Client: The target is very short patch repair endonuclease: MTDVVSSEKRSQMMSGIRSKNTGPEMIVRRELHARGFRYRLHAKELPGKPDLVFPRYRCVVMVHGCFWHGHDCHLFKLPGTRVDFWLAKINRNRQRDIEVREALQAQSWRVLEVWECDLRASKKFGYIPLVDRIENWICAEGT

The starting minibinder is: SEREALEESVRHAIEWNRDRLLNGADPDETLENARDLLEVAREDIGSEEVIRMARRLIELAEANQ

Predicted starting complex, target first:
């Protein structure tokens, strides 16, 4: 199997464009790879197309935007018009999240959810604590 | 104000979806989200800047399909 880090690293070097691949999620992915983790991106064959799939550990990481999932945090504000429409949309997304988690768990995948607000806080305060937490979770035996 | 708080929330959501797309997320998901954000920008916020941001996100997602 081709080393994903080597290919991704070369692609970034070839682009030379700082802003296109420097967001919080990319920094977390790079650090995990530097620590020796190998993952597949956006696996279409799995329920919910998980953002990061770690086959060696039988686990996935889902990255959630706080607005669309109505996360109880400072990044979410409900729109003021057509409130019933937006609440229904957000509740449907939340229900889909539950269904996806259950479907993945039924296939013996462990599921970690990482929120946008955690990623943005890491931009301000440093990424090592978030990456440490993810690593510890991936390497943990069972629940 | 409530509108200003919503505007900030939507600006963050646009930036989030753009970053996700550029990091390899499904462009169809980004497109659906961007259309919703454009609707909020037009109907709840009314900021031409935010409207343009949402439209550019739509264009970016379409280019990556």
């Amino acid at each position: 199997m081709t080393d994903v880090v080597s290919s991704e690293k070369r692609s970034q070097m070839m682009s030379g464009i700082r802003s296109k691949n420097t967001g919080p999620e990319m920094i977390v992915r790079r650090e995990l790879h530097a620590r020796g983790f190998r993952y597949r991106l956006h696996a279409k064959e799995l329920p919910g197309k998980p953002d990061l799939v770690f086959p060696r550990y039988r686990c996935v990481v889902m990255v959630h935007g706080c607005f669309w999932h109505g996360h109880d945090c400072h990044l979410f504000k409900l729109p003021g018009t057509r409130v019933d429409f937006w609440l229904a949309k957000i509740n449907r997304n939340r229900q889909r999240d539950i269904e996806v988690r259950e479907a993945l768990q039924a296939q013996s995948w462990r599921v970690l959810e990482v929120w946008e607000c955690d990623l943005r806080a890491s931009k301000k305060f440093g990424y090592i604590p978030l990456v440490d937490r993810i690593e510890n979770w991936i390497c943990a035996e069972g629940t | 104000s409530e509108r200003e708080a919503l505007e900030e929330s939507v600006r963050h959501a646009i930036e989030w979806n753009r970053d996700r797309l550029l990091n390899g997320a499904d462009p169809d998901e980004t497109l659906e989200n961007a259309r919703d954000l454009l609707e909020v920008a037009r109907e709840d916020i009314g900021s031409e800047e935010v409207i343009r941001m949402a439209r550019r996100l739509i264009e970016l997602a379409e280019a990556n399909q």

Consultant: All the structures and binding outcomes here are computed predictions, and none has been measured.

Client: What happens with p.Asp44Tyr, in the binder's second helix?

Consultant: The modelled interface is about as good as before. Asp44 hydrogen-bonds to target Thr81 and the backbone of Gly80. Tyrosine keeps a bond to the Thr81 backbone and reaches target Trp86, but gives up the other bonds, so gains and losses may cancel. The starting design remains the current lead.

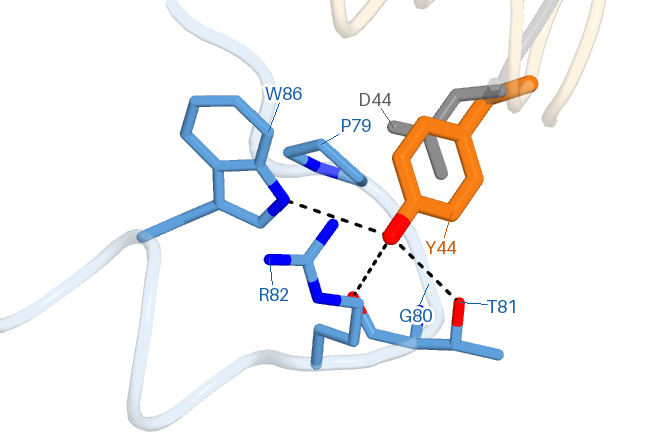
The p.Asp44Tyr site with target Gly80, Thr81 and Trp86, showing the old side chain in gray, the new in orange and target residues in blue. The close-ups each come from a single predicted structure, whose polar contacts are dashed; the text goes by what most predictions agree on, which may be fewer bonds.

Client: And p.Gly24Asp, in the loop after the first helix?

Consultant: Predicted binding is essentially unchanged, so the variant is not kept. The backbone hydrogen bond to target His42 survives, and aspartate adds salt bridges to target Arg18 and Arg29, while binder Glu43 loses its bridge to target Arg82. Extra charge pairs need not bring a net gain.

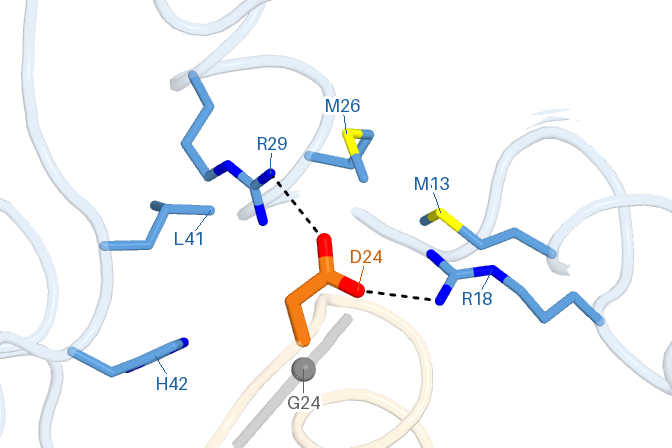
The p.Gly24Asp site with target Arg18, Arg29 and His42.

Client: What does p.Leu22Ala do, near the end of the first helix?

Consultant: It leaves the modelled interface about level, and the current lead stands. Leucine lies against target Lys20, whereas alanine only grazes target Thr22, suggesting that the leucine contact contributes little.

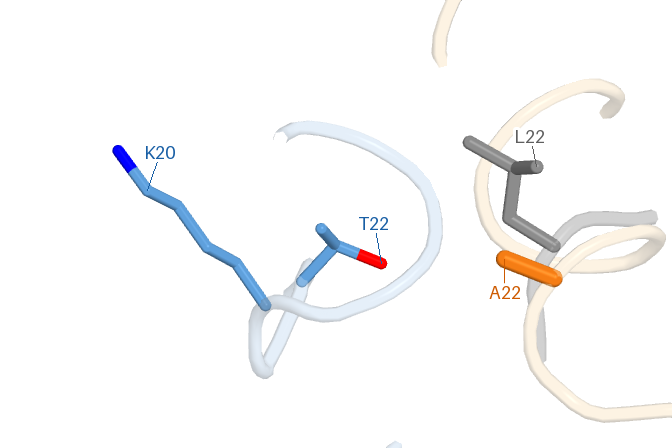
The p.Leu22Ala substitution beside target Lys20 and Thr22.

Client: How about p.Glu43Phe, in the second helix?

Consultant: This is predicted to strengthen binding, and the variant becomes the current lead. Glutamate's salt bridge with target Arg82 gives way to a phenylalanine that merely brushes target Thr81. Those contacts don't explain the gain.

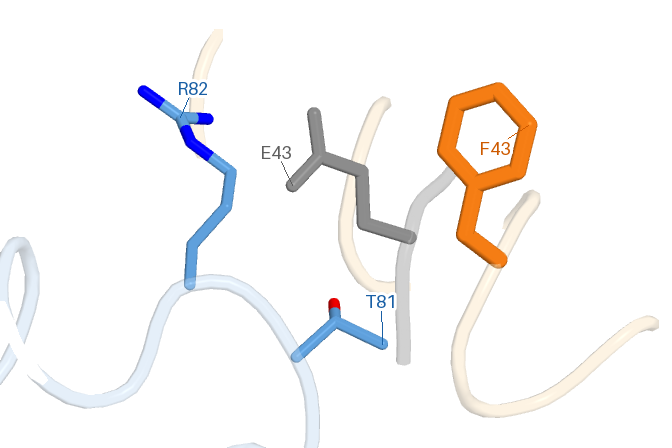
The p.Glu43Phe site with target Thr81 and Arg82.

Client: With Phe43 in place, what follows from p.His12Phe in the first helix?

Consultant: The modelled interface improves, and this substitution is carried forward too. Histidine contacts target Leu75 and Arg120; in a shifted pose, phenylalanine rests against target Gly65, Glu116 and Leu119. A nonpolar ring may suit that surface, but the shift also brings binder Leu6 onto target Phe67 and binder Trp16 onto target Trp68, so the benefit may be spread out.

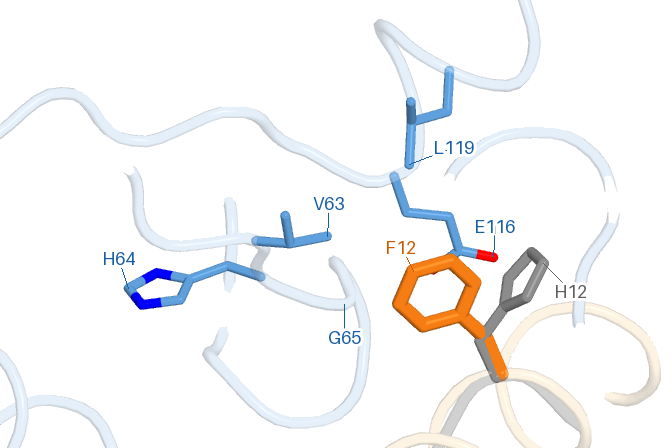
The p.His12Phe site with target Gly65, Glu116 and Leu119, the old binder overlaid on the new pose.

Client: What about the neighbouring position, with p.Ala13Pro?

Consultant: The modelled interface deteriorates sharply, so alanine stays. Alanine touches target Trp68; proline touches both that ring and target Phe67, and the binder moves. Proline lacks the amide hydrogen needed for helical hydrogen bonding, so it probably disturbs this central stretch of helix.

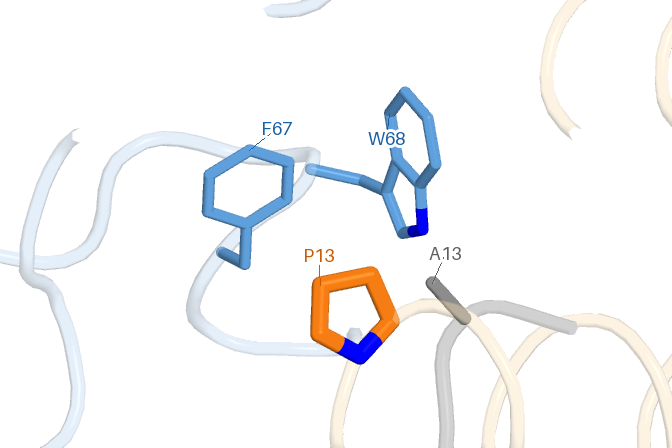
The p.Ala13Pro substitution beside target Phe67 and Trp68.

Client: How does p.Asn33Asp fare, in the second helix?

Consultant: It is predicted to weaken binding and is dropped. Both side chains lie against target Trp68, and the hydrogen bond to target Lys89 becomes a salt bridge. Shielding a charge from water beside the tryptophan may cost more than the bridge returns.

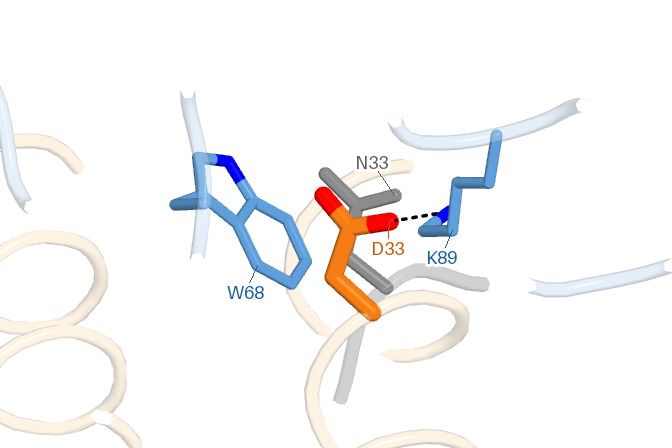
The p.Asn33Asp site with target Trp68 and Lys89.

Client: What if a side chain is removed, as in p.Asp44Gly?

Consultant: Binding is predicted to weaken greatly, and Asp44 is retained. Its hydrogen bonds to target Gly80 and Thr81 vanish, glycine scarcely reaches Thr81, and the pose changes. Since tyrosine is tolerated and also bonds to this target loop, an anchor here seems important. Glycine's flexibility may also loosen the helix.

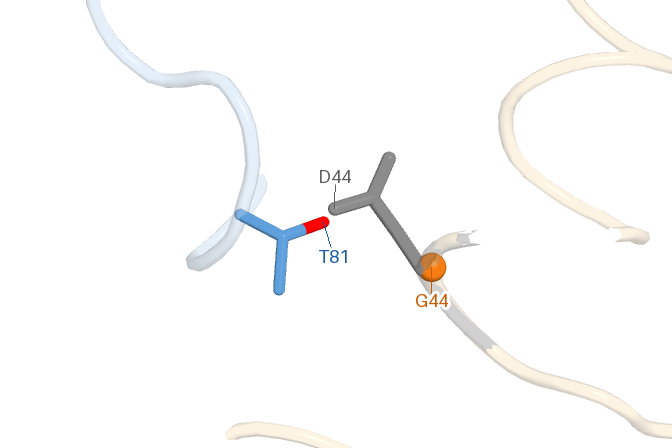
The p.Asp44Gly site with target Thr81, the old binder overlaid on the new pose.

Client: And p.Glu39Asp, a shorter acid in the same helix?

Consultant: The modelled interface holds steady, as does the current lead. Either acid forms a salt bridge with target Arg82, whose long, flexible side chain can presumably accommodate the difference in reach.

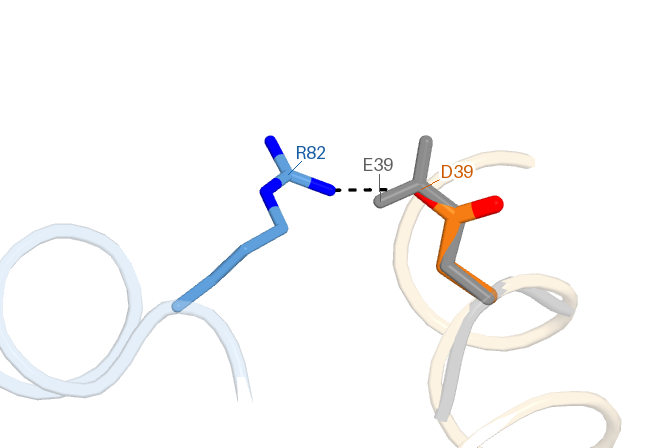
The p.Glu39Asp substitution beside target Arg82.

Client: Back in the first helix, what does p.Ala13Val give?

Consultant: The modelled interface deteriorates, so valine is set aside. It touches target Trp68 as alanine does, but binder Trp16 and Asn17 both lose contact with that ring. The branched side chain may crowd its neighbours, and it is also less suited to a helix.

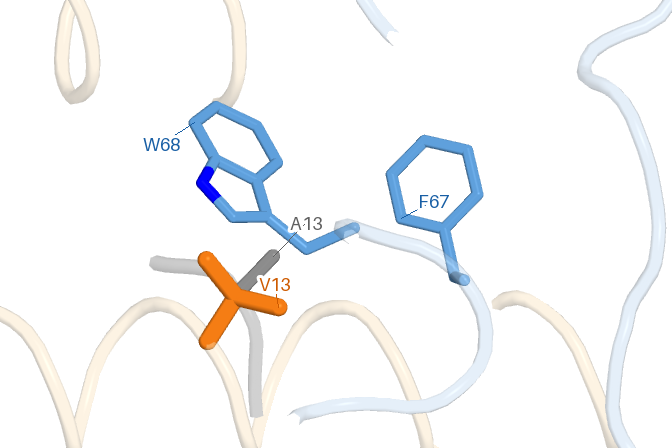
The p.Ala13Val site with target Phe67 and Trp68.

Client: What about p.Asp19Asn, further along that helix?

Consultant: No real change in binding is predicted, and the current lead stays. Aspartate has only a glancing contact with target Arg18, and asparagine has no consistent partner, so the charge appears dispensable.

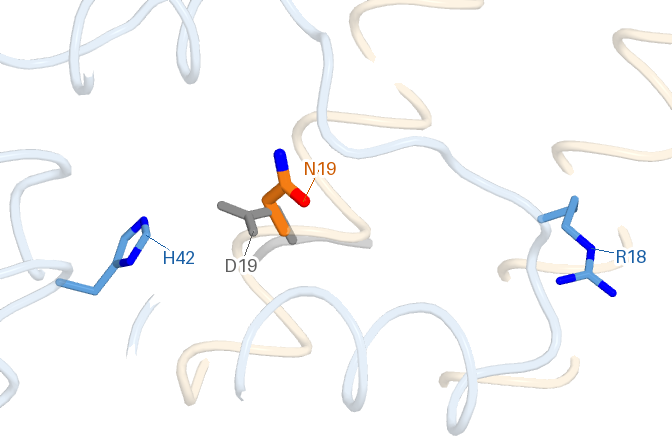
The p.Asp19Asn site with target Arg18 and His42.

Client: And p.Asn17Thr, also in the first helix?

Consultant: The modelled interface improves, making this variant the current lead. Asparagine simply rests against target Trp68, whereas threonine hydrogen-bonds to it. The pose shifts too: binder Leu6 returns to target Lys77 and Pro79, and binder Ser9 regains its bond to the Lys77 backbone. The new bond and the reseated helix may both contribute.

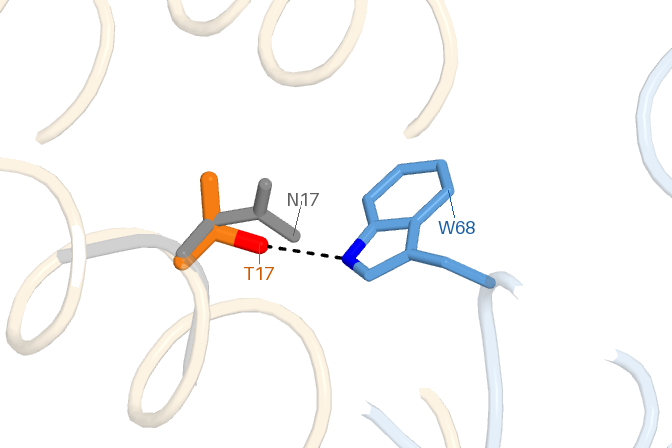
The p.Asn17Thr site with target Trp68, the old binder overlaid on the new pose.

Client: What happens in the third helix with p.Leu60Asp?

Consultant: Predicted binding stays about the same, and leucine is kept. Neither residue makes a lasting contact with the target, which probably explains why such a large chemical change matters so little.

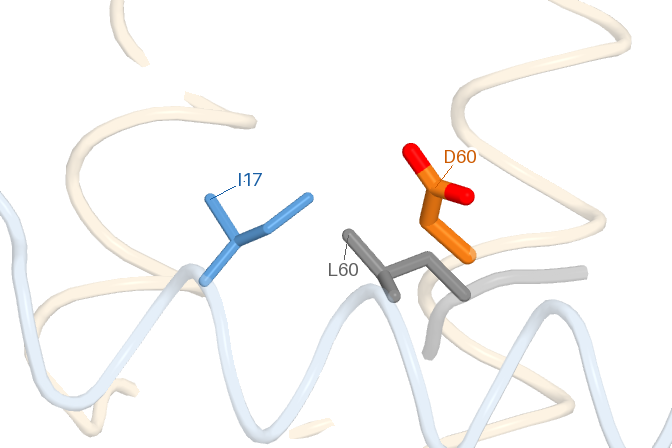
The p.Leu60Asp site with target Ile17.

Client: How does p.Ala13Asp turn out?

Consultant: It is predicted to weaken binding severely and is discarded. In the current lead, Ala13 sits against target Phe67. Aspartate instead contacts target Trp68 and bonds to its backbone, while the binder shifts and its Ser9 loses hold of target Lys77. A charged group seems a poor fit among these aromatic rings, even with a hydrogen bond.

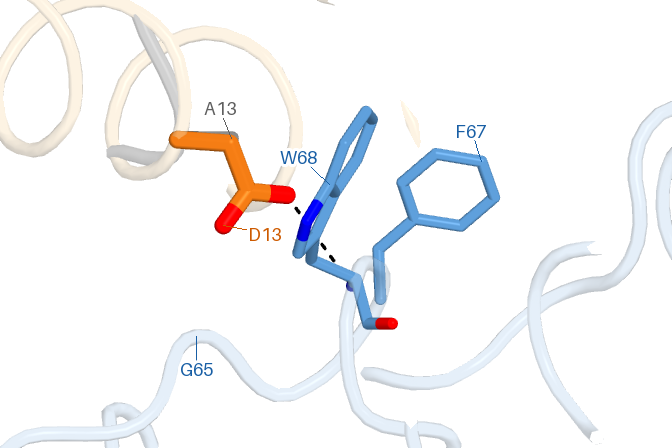
The p.Ala13Asp site with target Gly65, Phe67 and Trp68, the old binder overlaid on the new pose.

Client: And an aromatic residue there, p.Ala13Tyr?

Consultant: The modelled interface deteriorates markedly, so Ala13 remains. Tyrosine keeps contact with target Phe67 and extends to Gly65 and Glu116, adding hydrogen bonds. However, the pose moves, and binder Ser9 loses its bonds to the backbone of target Leu75 and Lys77. Together with proline, valine and aspartate, this suggests a space that suits only a small residue.

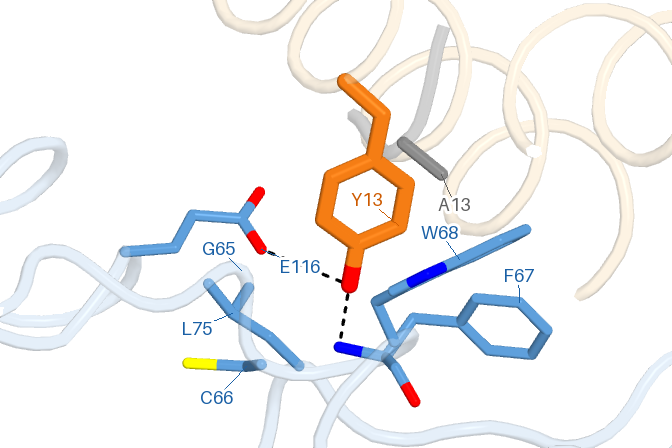
The p.Ala13Tyr site with target Gly65, Phe67, Leu75 and Glu116.

Client: What does p.Ala63Val do, near the binder's C-terminus?

Consultant: It makes no appreciable difference to the modelled interface and is not adopted. Neither alanine nor valine at this third-helix position engages the target consistently.

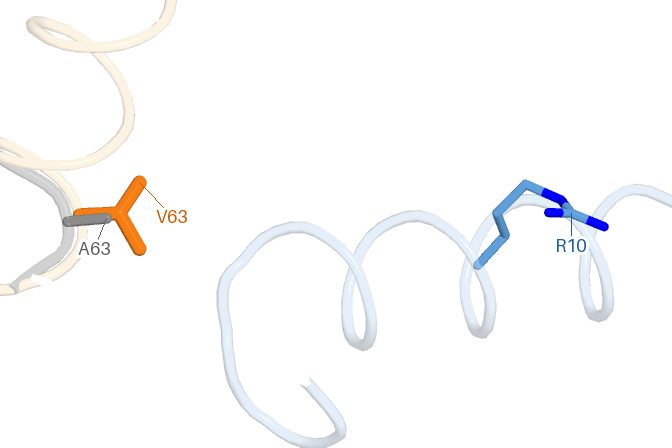
The p.Ala63Val site with target Arg10.

Client: How about p.Ser9Gln, in the first helix?

Consultant: Predicted binding weakens substantially, and serine stays. Both residues hydrogen-bond to the backbone of target Leu75 and Lys77, so the local contacts don't readily explain the loss. Further along, binder Arg20 loses its bond to the backbone of target Val63. One possibility is that the longer glutamine makes serine's bonds only by straining the fit.

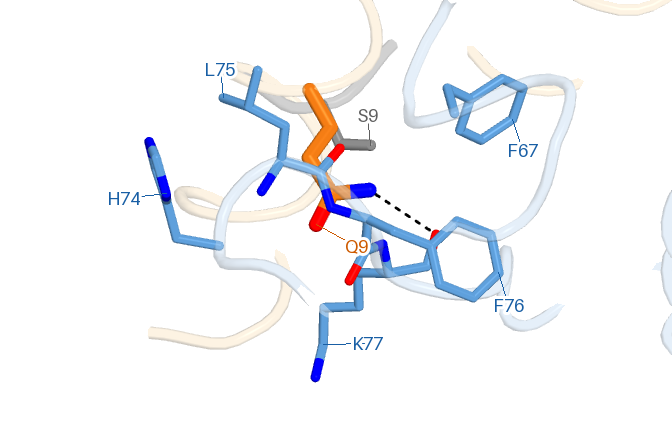
The p.Ser9Gln substitution beside target Leu75, Phe76 and Lys77.

Client: What is the effect of p.Phe12Gln?

Consultant: The modelled interface is much the same, so the current lead is unchanged. In its present pose, binder Phe12 lies against target Leu75 and Arg120, with a backbone hydrogen bond to Arg120. Glutamine reproduces all of this, suggesting that the ring is not essential in this arrangement.

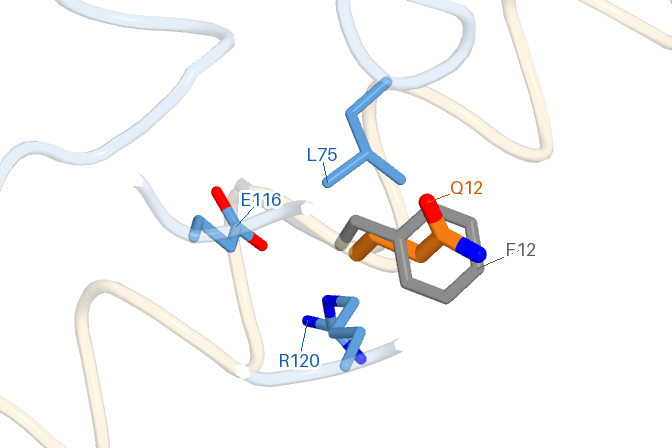
The p.Phe12Gln site with target Leu75, Glu116 and Arg120.

Client: And the shorter amide, p.Phe12Asn?

Consultant: Binding is again predicted to be comparable, and Phe12 is retained. Asparagine keeps the same contacts with target Leu75 and Arg120, including the backbone bond, which requires no particular side chain.

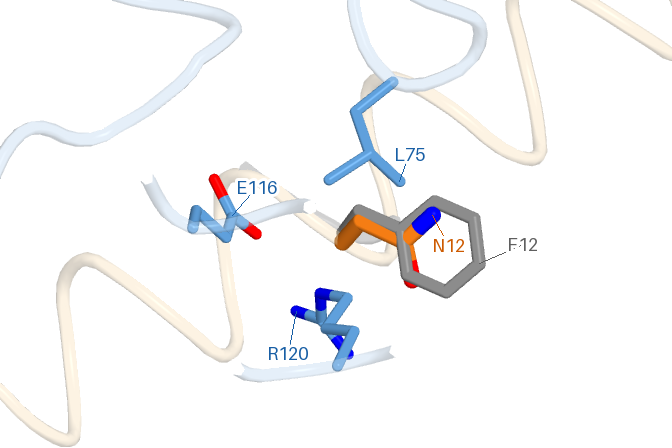
The p.Phe12Asn site with target Leu75, Glu116 and Arg120.

Client: Which design comes out best overall?

Consultant: The one carrying p.His12Phe + p.Asn17Thr + p.Glu43Phe. Its modelled interface improves greatly on the starting design's and is predicted with confidence.

Its sequence is: SEREALEESVRFAIEWTRDRLLNGADPDETLENARDLLEVARFDIGSEEVIRMARRLIELAEANQ

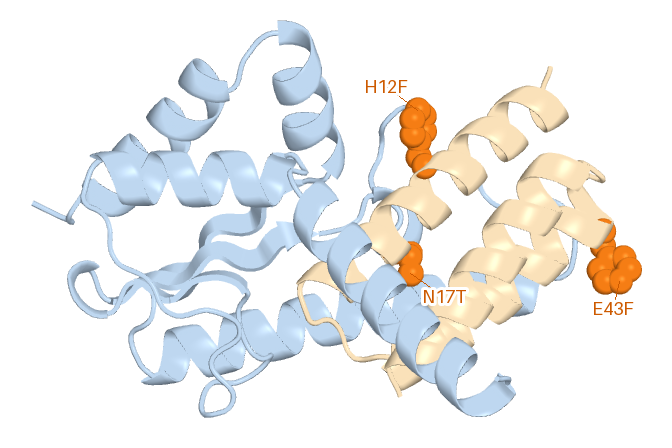
The whole final complex, with the target in pale blue, the binder in pale orange and the side chains that differ from the start as orange spheres.

Client: So what does this target want from a binder?

Consultant: The predictions favor two helices fitted closely around target Phe67 and Trp68 and the loop from Leu75 to Arg82. On the binder's first helix, they favor small residues at the close approaches: Ser9 bonding to the target backbone, and Ala13 against target Phe67. Threonine is preferred over asparagine at binder position 17, where it bonds to target Trp68. Phenylalanine at binder position 12 does better than histidine when introduced, though glutamine and asparagine serve about as well in the final pose.

On the second helix, they favor neutral Asn33 beside target Trp68 and a side chain at position 44 that hydrogen-bonds to the target loop around Thr81, as aspartate and tyrosine do. Either acid at binder position 39 pairs with target Arg82, and phenylalanine is preferred over glutamate at 43, for unclear reasons.

The final model also places binder Trp16 against target Val63 to Gly65 and Leu119, and pairs binder Arg20 with target Glu25 and Asp51. Binder Asp36 pairs with target Lys89, while binder Leu37 and Val40 cover the target's aromatic residues. These positions are never varied, so their importance is inferred from contacts alone.

The predictions argue against proline, bulk or charge at binder position 13, glutamine at 9, an acid at 33 and glycine at 44. The substitutions at binder positions 19, 22, 24, 60 and 63 change little. An added hydrogen bond or salt bridge is best judged by whether the rest of the modelled interface stays seated.